The target is the regulatory protein RecX from Gammaproteobacteria, possibly a single domain of it: MDLLARREHSRQELERKLISREFSQGTVSQVLDALRAEGLQDDQRFVEAFVRSRVTRGKGPLKVMAELGERGIDMNMAEDALAESGADWASIAEAAIQKRFGGQPAIDFKDRARRLRFLAQRGFTREQSQAAVSSARDARAAVTDEET

The starting design is a 65-residue minibinder: MARRRRSDEDDAEAIKAAFRAMRDLYNDGSAHDRDYRLDRLVMLAEAFERMERRRRRDDEDGRDA

In silico complex, binder last:
């Protein structure tokens, strides 16, 4: 049996679970500190695993940052983890467009706007989104746009 | 105030035993069925609270000893 099983947890996730069981703040703090000292919980490991999972699922950096913040990860740690992931956000956005809309370029301005909105919803920056949508157009336009 | 007696060492050993059980559970991979991690966290928190209650009670009694 391949139990893929061990999921990292942020300190804040475990804190919420213990507080919801009505343990005192002092007890919760002692438990969490002890878990870290034993190597059973580590926010850095959590962040690394979280970023990798979200990248694999095709999420953009703004969405990943927001979700990490919800889990108690400070902005500097989250930014460092995104940078260290080596994710090529432009290529990830291109793949998301190709999967959702196919390899054809946008047929008009309305279709282009729909594609940009889709990528914004996935958490890509404006620049990443514009590059991804234009890349599909450029591949198509290189065949058809030779006269102008 | 009174130094920790043998019962303090027993409480410390109970905490260490709870950590060992949690570590074995995480390393074994069986901990991932449902809420086993939460159950083990609760057991650890209960052990810490028992130790703290015992320490407070011993300090009160130790004023006489």
């Amino acid at each position: 049996m391949d139990l893929l099983a061990r999921r990292e947890h942020s300190r804040q996730e475990l804190e919420r679970k213990l507080i919801s069981r009505e343990f005192s703040q002092g007890t919760v703090s002692q438990v969490l500190d002890a878990l870290r000292a034993e190597g059973l919980q580590d926010d850095q490991r959590f962040v690394e695993a979280f970023v990798r999972s979200r990248v694999t699922r095709g999420k953009g950096p703004l969405k990943v940052m927001a979700e990490l913040g919800e889990r108690g990860i400070d902005m500097n740690m989250a930014e460092d983890a995104l940078a260290e992931s080596g994710a090529d956000w432009a290529s990830i956005a291109e793949a998301a467009i190709q999967k959702r809309f196919g390899g054809q370029p946008a047929i008009d301005f309305k279709d282009r706007a729909r594609r940009l909105r889709f990528l914004a919803q996935r958490g890509f920056t404006r620049e990443q989104s514009q590059a991804a949508v234009s890349s599909a157009r450029d591949a198509r336009a290189a065949v058809t746009d030779e006269e102008t | 105030m009174a130094r920790r007696r043998r019962s303090d060492e027993d409480d410390a050993e109970a905490i260490k035993a709870a950590f060992r059980a949690m570590r074995d559970l995480y390393n074994d991979g069986s901990a991932h069925d449902r809420d086993y991690r939460l159950d083990r966290l609760v057991m650890l928190a209960e052990a810490f609270e028992r130790m703290e209650r015992r320490r407070r009670r011993d300090d009160e009694d130790g004023r006489d000893a």

The site is a largely helical surface of the target, where Leu14, Phe23, Val31, Ala34, Leu35 and Leu40 offer nonpolar side chains among polar neighbours such as Arg7, His9, Lys17 and Glu38. The binder meets it with two helices joined by a loop. Its first helix lies against the stretch from target Ala34 to Leu40, and its second runs from target His9 to Phe23 and Val31. All structures and binding effects described here are predicted by computation, and none has been measured in a laboratory.

The first mutant carries V42I, in the binder's second helix, where the valine rests on target Arg21 and Phe23. Predicted binding is reduced. The mutant cannot be placed on the target with confidence, so there are no contacts to explain the cost of one extra carbon.

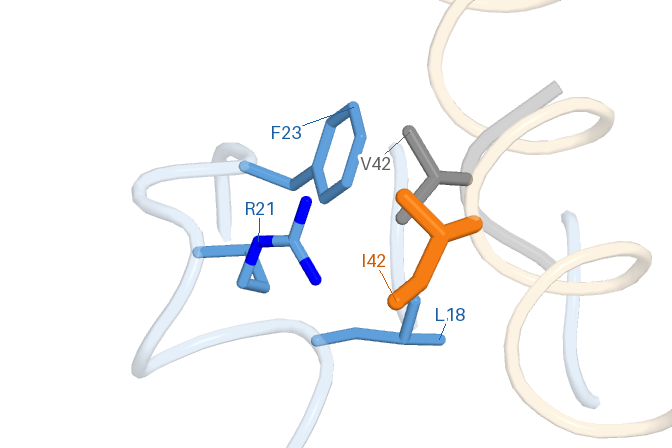
V42I is shown near target Leu18, Arg21 and Phe23, with the old side chain gray, the new one orange and target residues blue. The close-ups each come from a single predicted structure, whose polar contacts are dashed; only those that persist from model to model count as bonds in the text.

Y26R, R37L and E46D are then made together in the starting design. Binder Tyr26 lies on target Leu40, and binder Glu46 on target Phe23. Binder Arg37 touches target Arg6, Arg7 and His9, hydrogen bonding to His9 and to the backbone of Ala5 and Arg7. The modelled interaction gets much stronger, and this becomes the best design so far.

Arg26 keeps the contact with target Leu40 and forms a salt bridge with Glu8, although it also approaches the like charge of Arg45. Leu37 touches only target His9, Asp46 stays on Phe23, and a hydrogen bond from binder Asn27 to target Arg6 disappears. The new ion pair may help, as may removing a positive charge from beside two target arginines, but no single change can be credited.

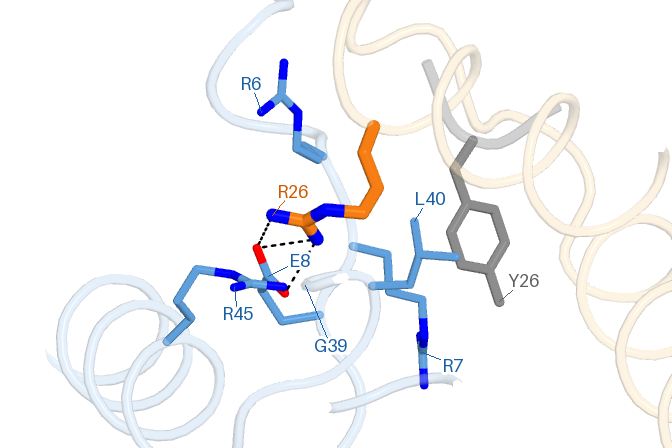
Y26R is shown with target Arg6, Arg7, Glu8, Gly39, Leu40 and Arg45.

On this new background, F48A removes a second-helix ring that covers target Gln30, Val31 and Ala34. Predicted binding is greatly reduced, and no reliable pose emerges. A methyl group probably leaves bare the nonpolar surface that the ring buried.

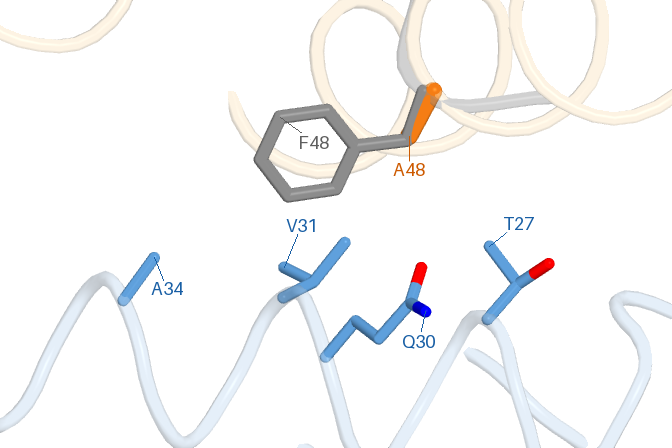
F48A is shown with target Thr27, Gln30, Val31 and Ala34.

L41S replaces a leucine of the same helix that sits against target Leu14 and Leu18. The modelled interaction gets much weaker. Serine touches only Leu18, and binder Arg26 loses its salt bridge with target Glu8. A new hydrogen bond from binder Glu49 to the backbone of target Ser24 does not make up the difference. A small polar side chain is likely a poor partner for two leucines.

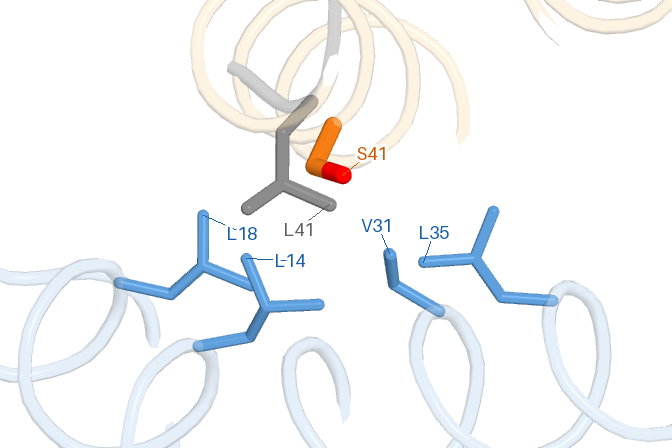
L41S is shown with target Leu14, Leu18, Val31 and Leu35.

The next mutant combines F19L, L44V and F48K. Binder Phe19, in the first helix, contacts target Ala34, Leu35, Glu38 and Leu40. Binder Leu44 meets target Val31 and Leu35, while Phe48 covers Gln30, Val31 and Ala34. Predicted binding is sharply reduced, with no trustworthy placement of the binder. Two nonpolar side chains shrink and a third gives way to a charge, so lost packing is a plausible cause, though the effects cannot be separated.

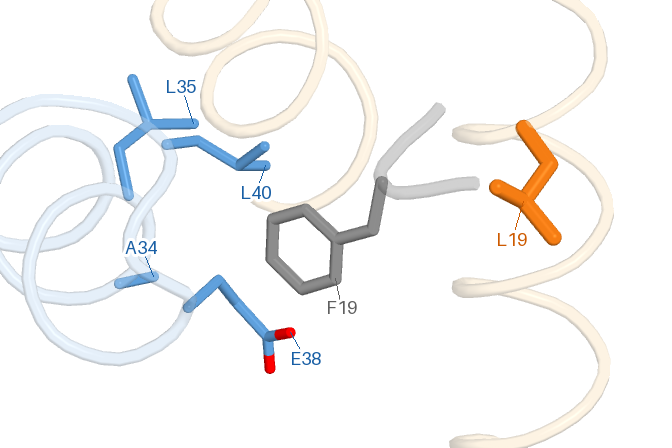
F19L, overlaid on the earlier design's pose, is shown with target Ala34, Leu35, Glu38 and Leu40.

F48L puts an aliphatic side chain in place of the ring on target Gln30, Val31 and Ala34. The modelled interaction gets weaker. Leucine holds Gln30 and Val31 but misses Ala34, while binder Glu49 gains a hydrogen bond to target Thr27. Nonpolar character seems to supply only part of what this patch needs, with the reach of the ring supplying more.

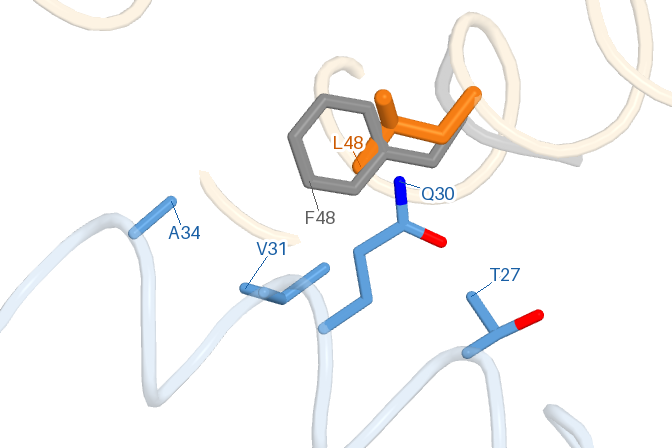
F48L is shown with target Thr27, Gln30, Val31 and Ala34.

One position along, E49Q alters a glutamate that rests on target Phe23. Predicted binding is improved, and the change is carried forward. Glutamine touches the same ring, so the contacts do not explain the gain. One possibility is that a neutral amide is cheaper than a carboxylate to shield from water beside an aromatic side chain.

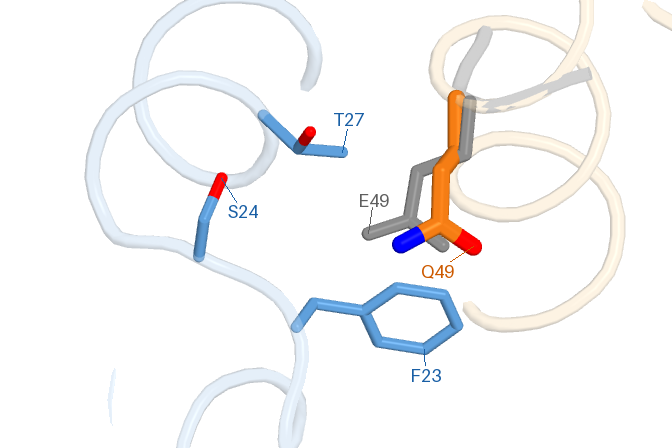
E49Q is shown with target Phe23, Ser24 and Thr27.

R23E, L37M and Q49E come next, as one mutant. Binder Arg23, in the first helix, forms a salt bridge with target Glu38 and lies on Leu40. Binder Leu37 touches target His9, and Gln49 touches Phe23. The modelled interaction gets weaker. Glu23 keeps target Leu40 but loses the salt bridge, Met37 only grazes His9, and Glu49 contacts Phe23 and Thr27. An acid facing target Glu38 is probably unfavourable, but undoing the helpful change at position 49 could also account for the result.

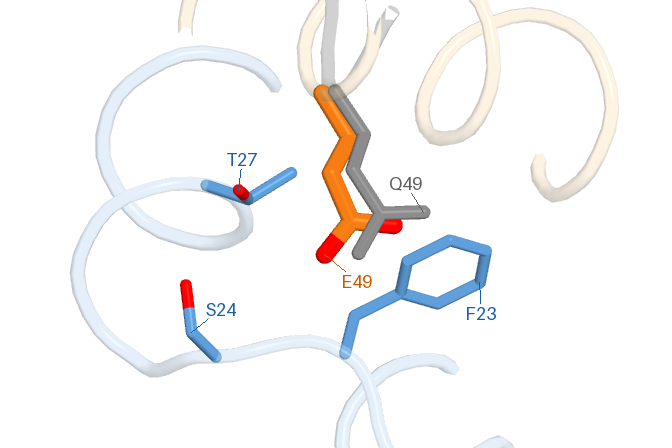
Q49E is shown with target Phe23, Ser24 and Thr27.

Another mutant replaces three binder arginines through R23Q, R26M and R34F. Arg23 pairs with target Glu38 and touches Leu40. Arg26 pairs with target Glu8, makes a backbone hydrogen bond with Arg7, touches Leu40 and lies near Arg45. Arg34, in the loop, is close to the like charge of target Arg6. Predicted binding is greatly reduced, and the pose becomes uncertain. Neither salt bridge can form with these neutral replacements, which may outweigh any relief from repulsion.

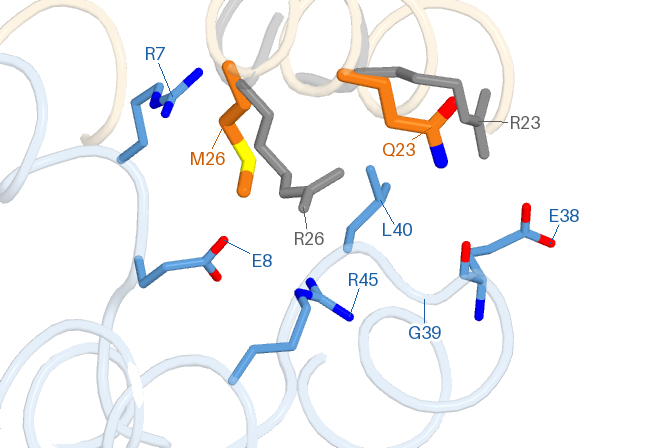
R26M and R23Q, overlaid on the earlier design's pose, are shown with target Arg7, Glu8, Glu38, Gly39, Leu40 and Arg45.

V42I is now made in the best design so far, where the valine still contacts target Arg21 and Phe23. Predicted binding is essentially unchanged, and the change is not kept. Isoleucine touches the same two residues, so its extra carbon appears to add nothing. Since the same change set back the starting design, its effect seems to depend on the rest of the binder.

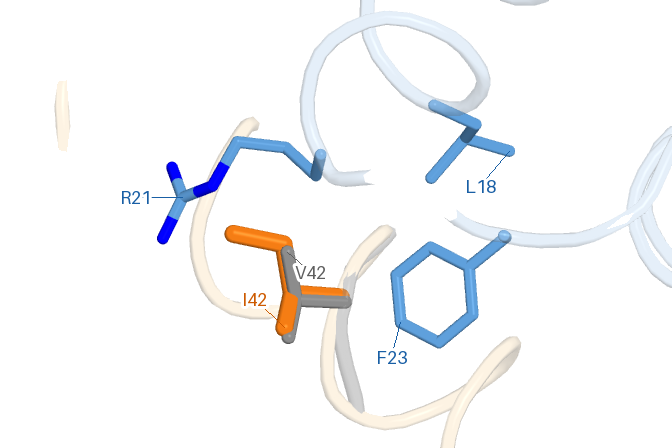
V42I is shown with target Leu18, Arg21 and Phe23.

F19Y, L37A and F48Y add a hydroxyl to two rings and trim the leucine on target His9. Binder Phe19 lies on target Ala34, Leu35, Glu38 and Leu40, and Phe48 on Gln30, Val31 and Ala34. The modelled interaction gets far weaker, and no dependable pose is found. Hydroxyls may be hard to bury on these mostly nonpolar patches, but the shorter side chain at position 37 could equally be responsible.

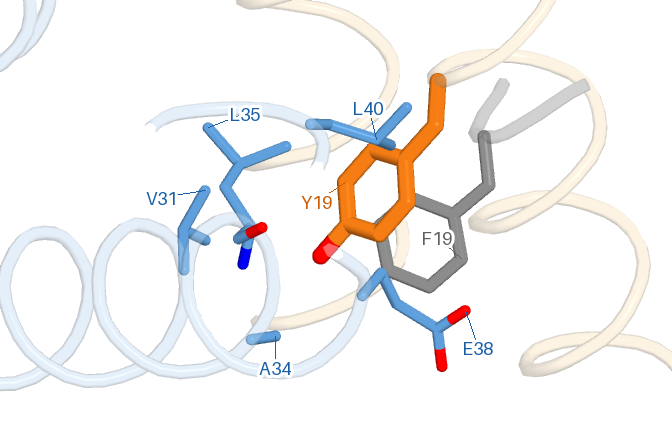
F19Y is shown with target Val31, Ala34, Leu35, Glu38 and Leu40.

The following mutant joins F19L, R23K and V42I. Binder Phe19 spans target Ala34, Leu35, Glu38 and Leu40, Arg23 meets Glu38 and Leu40, and Val42 touches Arg21 and Phe23. Predicted binding is about unchanged, so the best design so far stands. Lys23 preserves the salt bridge and the packing, and Ile42 keeps both neighbours. Leu19 retains only target Glu38, and binder Arg26 loses its backbone hydrogen bond with target Arg7. Either basic residue therefore seems to serve at position 23. The tolerance of Leu19 here also suggests that the earlier loss with F19L owed more to L44V or F48K.

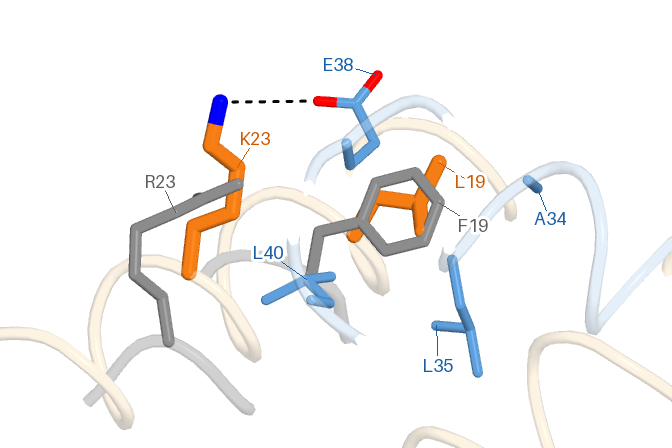
F19L and R23K are shown with target Ala34, Leu35, Glu38 and Leu40.

In the binder's loop, G29Y replaces a glycine that only brushes target Arg7. Predicted binding is reduced. Tyrosine does reach target Leu3 and Arg7, so added contact does not ensure a gain. Its bulk or backbone preferences may disturb the shape of the loop.

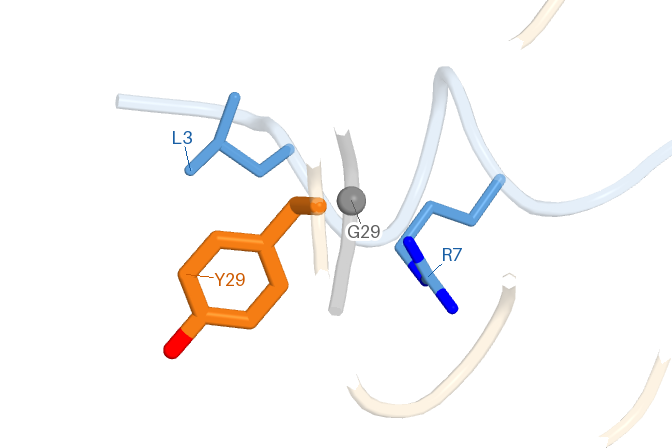
G29Y is shown with target Leu3 and Arg7.

G29P changes the same glycine, with its faint contact to target Arg7. The modelled interaction gets stronger, making this the best design so far. Proline has no persistent contact with the target, so the benefit is probably indirect. Its ring restricts the backbone and may hold the loop in a shape suited to the site.

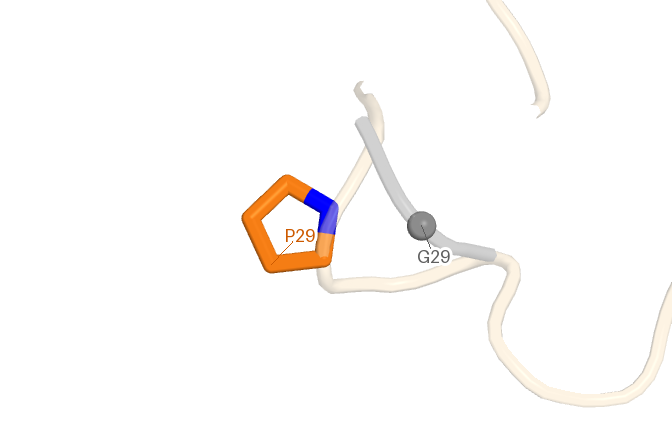
G29P is shown with the old binder overlaid on the new pose, and no target residue is near enough to be drawn.

With Pro29 in place, F48V shortens the side chain covering target Gln30, Val31 and Ala34. Predicted binding is reduced. Valine touches target Thr27, Gln30 and Val31 but, like leucine, misses Ala34. This supports the inference that the patch needs a broad nonpolar side chain.

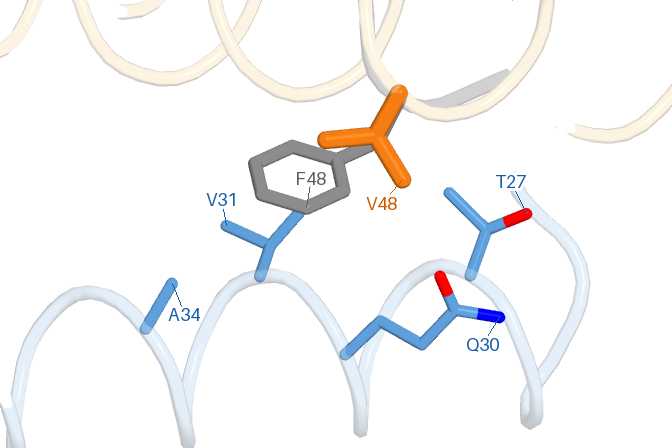
F48V is shown with target Thr27, Gln30, Val31 and Ala34.

L41I swaps the leucine on target Leu14 and Leu18 for its isomer. The modelled interaction gets weaker. Isoleucine keeps both contacts and adds target Leu35, but binder Phe19 loses its own contact with Leu35. Branching nearer the backbone may shift how the two helices sit, which would make shape matter here as well as hydrophobicity.

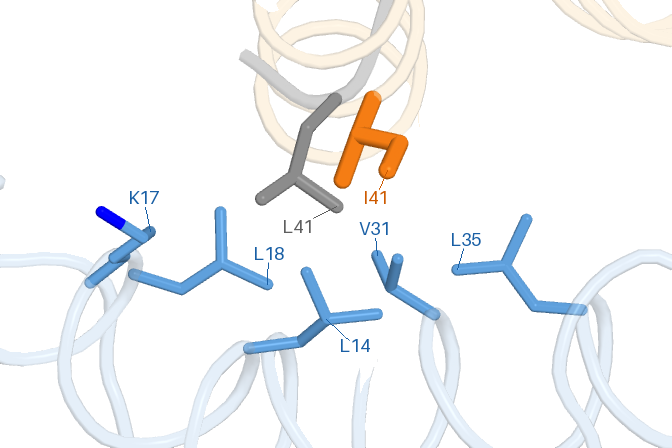
L41I is shown with target Leu14, Lys17, Leu18, Val31 and Leu35.

H32E, L37Q and L38R alter the loop and the start of the second helix together. Binder His32 grazes target Leu3 and Arg7, binder Leu37 now contacts His9, Leu40 and Gln41, and binder Leu38 rests on His9 and Lys17. Predicted binding is greatly reduced, and the binder has no reliable placement. Two leucines become polar, and one of the replacements would bring a positive charge beside target Lys17. Both effects could contribute, and the role of H32E is unresolved.

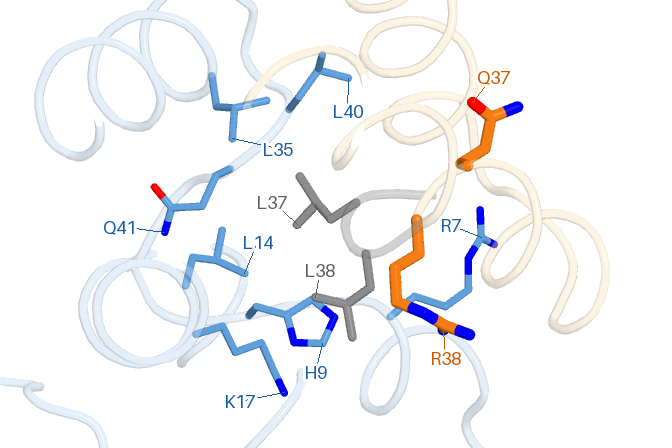
L37Q and L38R, overlaid on the earlier design's pose, are shown with target Arg7, His9, Leu14, Lys17, Leu35, Leu40 and Gln41.

R23P replaces the first-helix arginine that forms a salt bridge with target Glu38 and a hydrogen bond to its backbone. The modelled interaction gets much weaker, leaving the pose in doubt. Proline can make neither bond and lacks the backbone NH that a helix uses, so it probably both removes an anchor and distorts the helix.

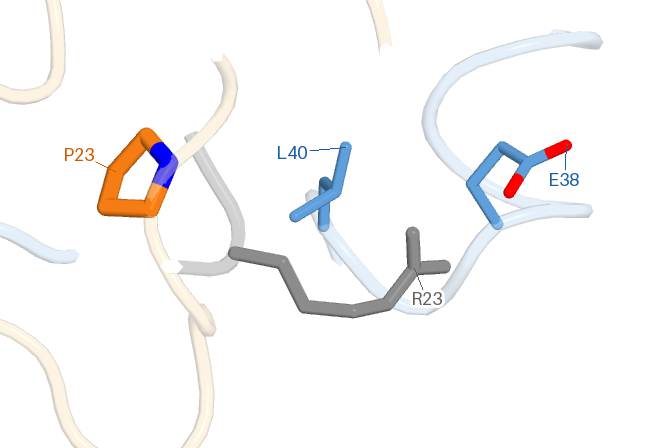
R23P, overlaid on the earlier design's pose, is shown with target Glu38 and Leu40.

The best design overall carries Y26R, G29P, R37L, E46D and E49Q: MARRRRSDEDDAEAIKAAFRAMRDLRNDPSAHDRDYLLDRLVMLADAFQRMERRRRRDDEDGRDA

Its predicted binding is greatly improved over the start, and its interface is modelled with confidence. In the loop, binder Arg34 makes a backbone hydrogen bond with target Arg7, Asp35 bonds to His9, and Tyr36 bonds to Glu8, Arg45 and the backbone of Leu40. Binder Arg26 no longer pairs with target Glu8, so that salt bridge is not a fixed feature.

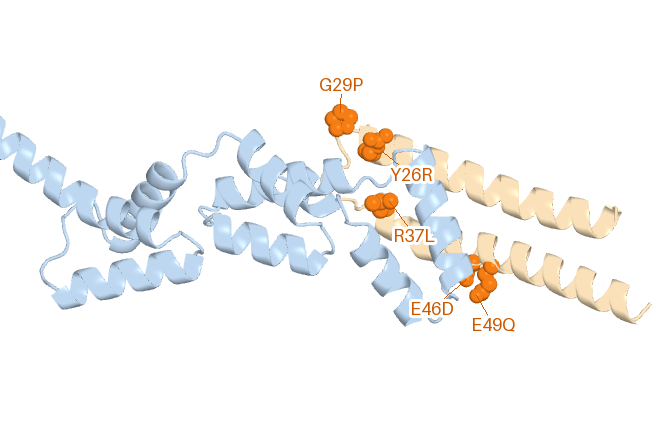
The whole final complex is shown with the target pale blue, the binder pale orange and the side chains that differ from the start as orange spheres.

Against this target, the predictions favor a nonpolar core built on binder Phe48, over target Gln30, Val31 and Ala34, and binder Leu41, against target Leu14 and Leu18. Binder Phe19, Met22 and Leu44 surround target Leu35, although position 19 accepts leucine in one combination. At the edges they favor a basic residue at position 23 facing target Glu38, neutral glutamine at 49 beside target Phe23, and proline at 29 in the loop. Leucines at 37 and 38 near target His9, along with Arg26 and Asp46, belong to the preferred design but are not tested singly. The predictions argue against smaller side chains at 48, serine or isoleucine at 41, tyrosine at 29 and proline at 23, and more tentatively against an acid at 23 or polar replacements at 37 and 38.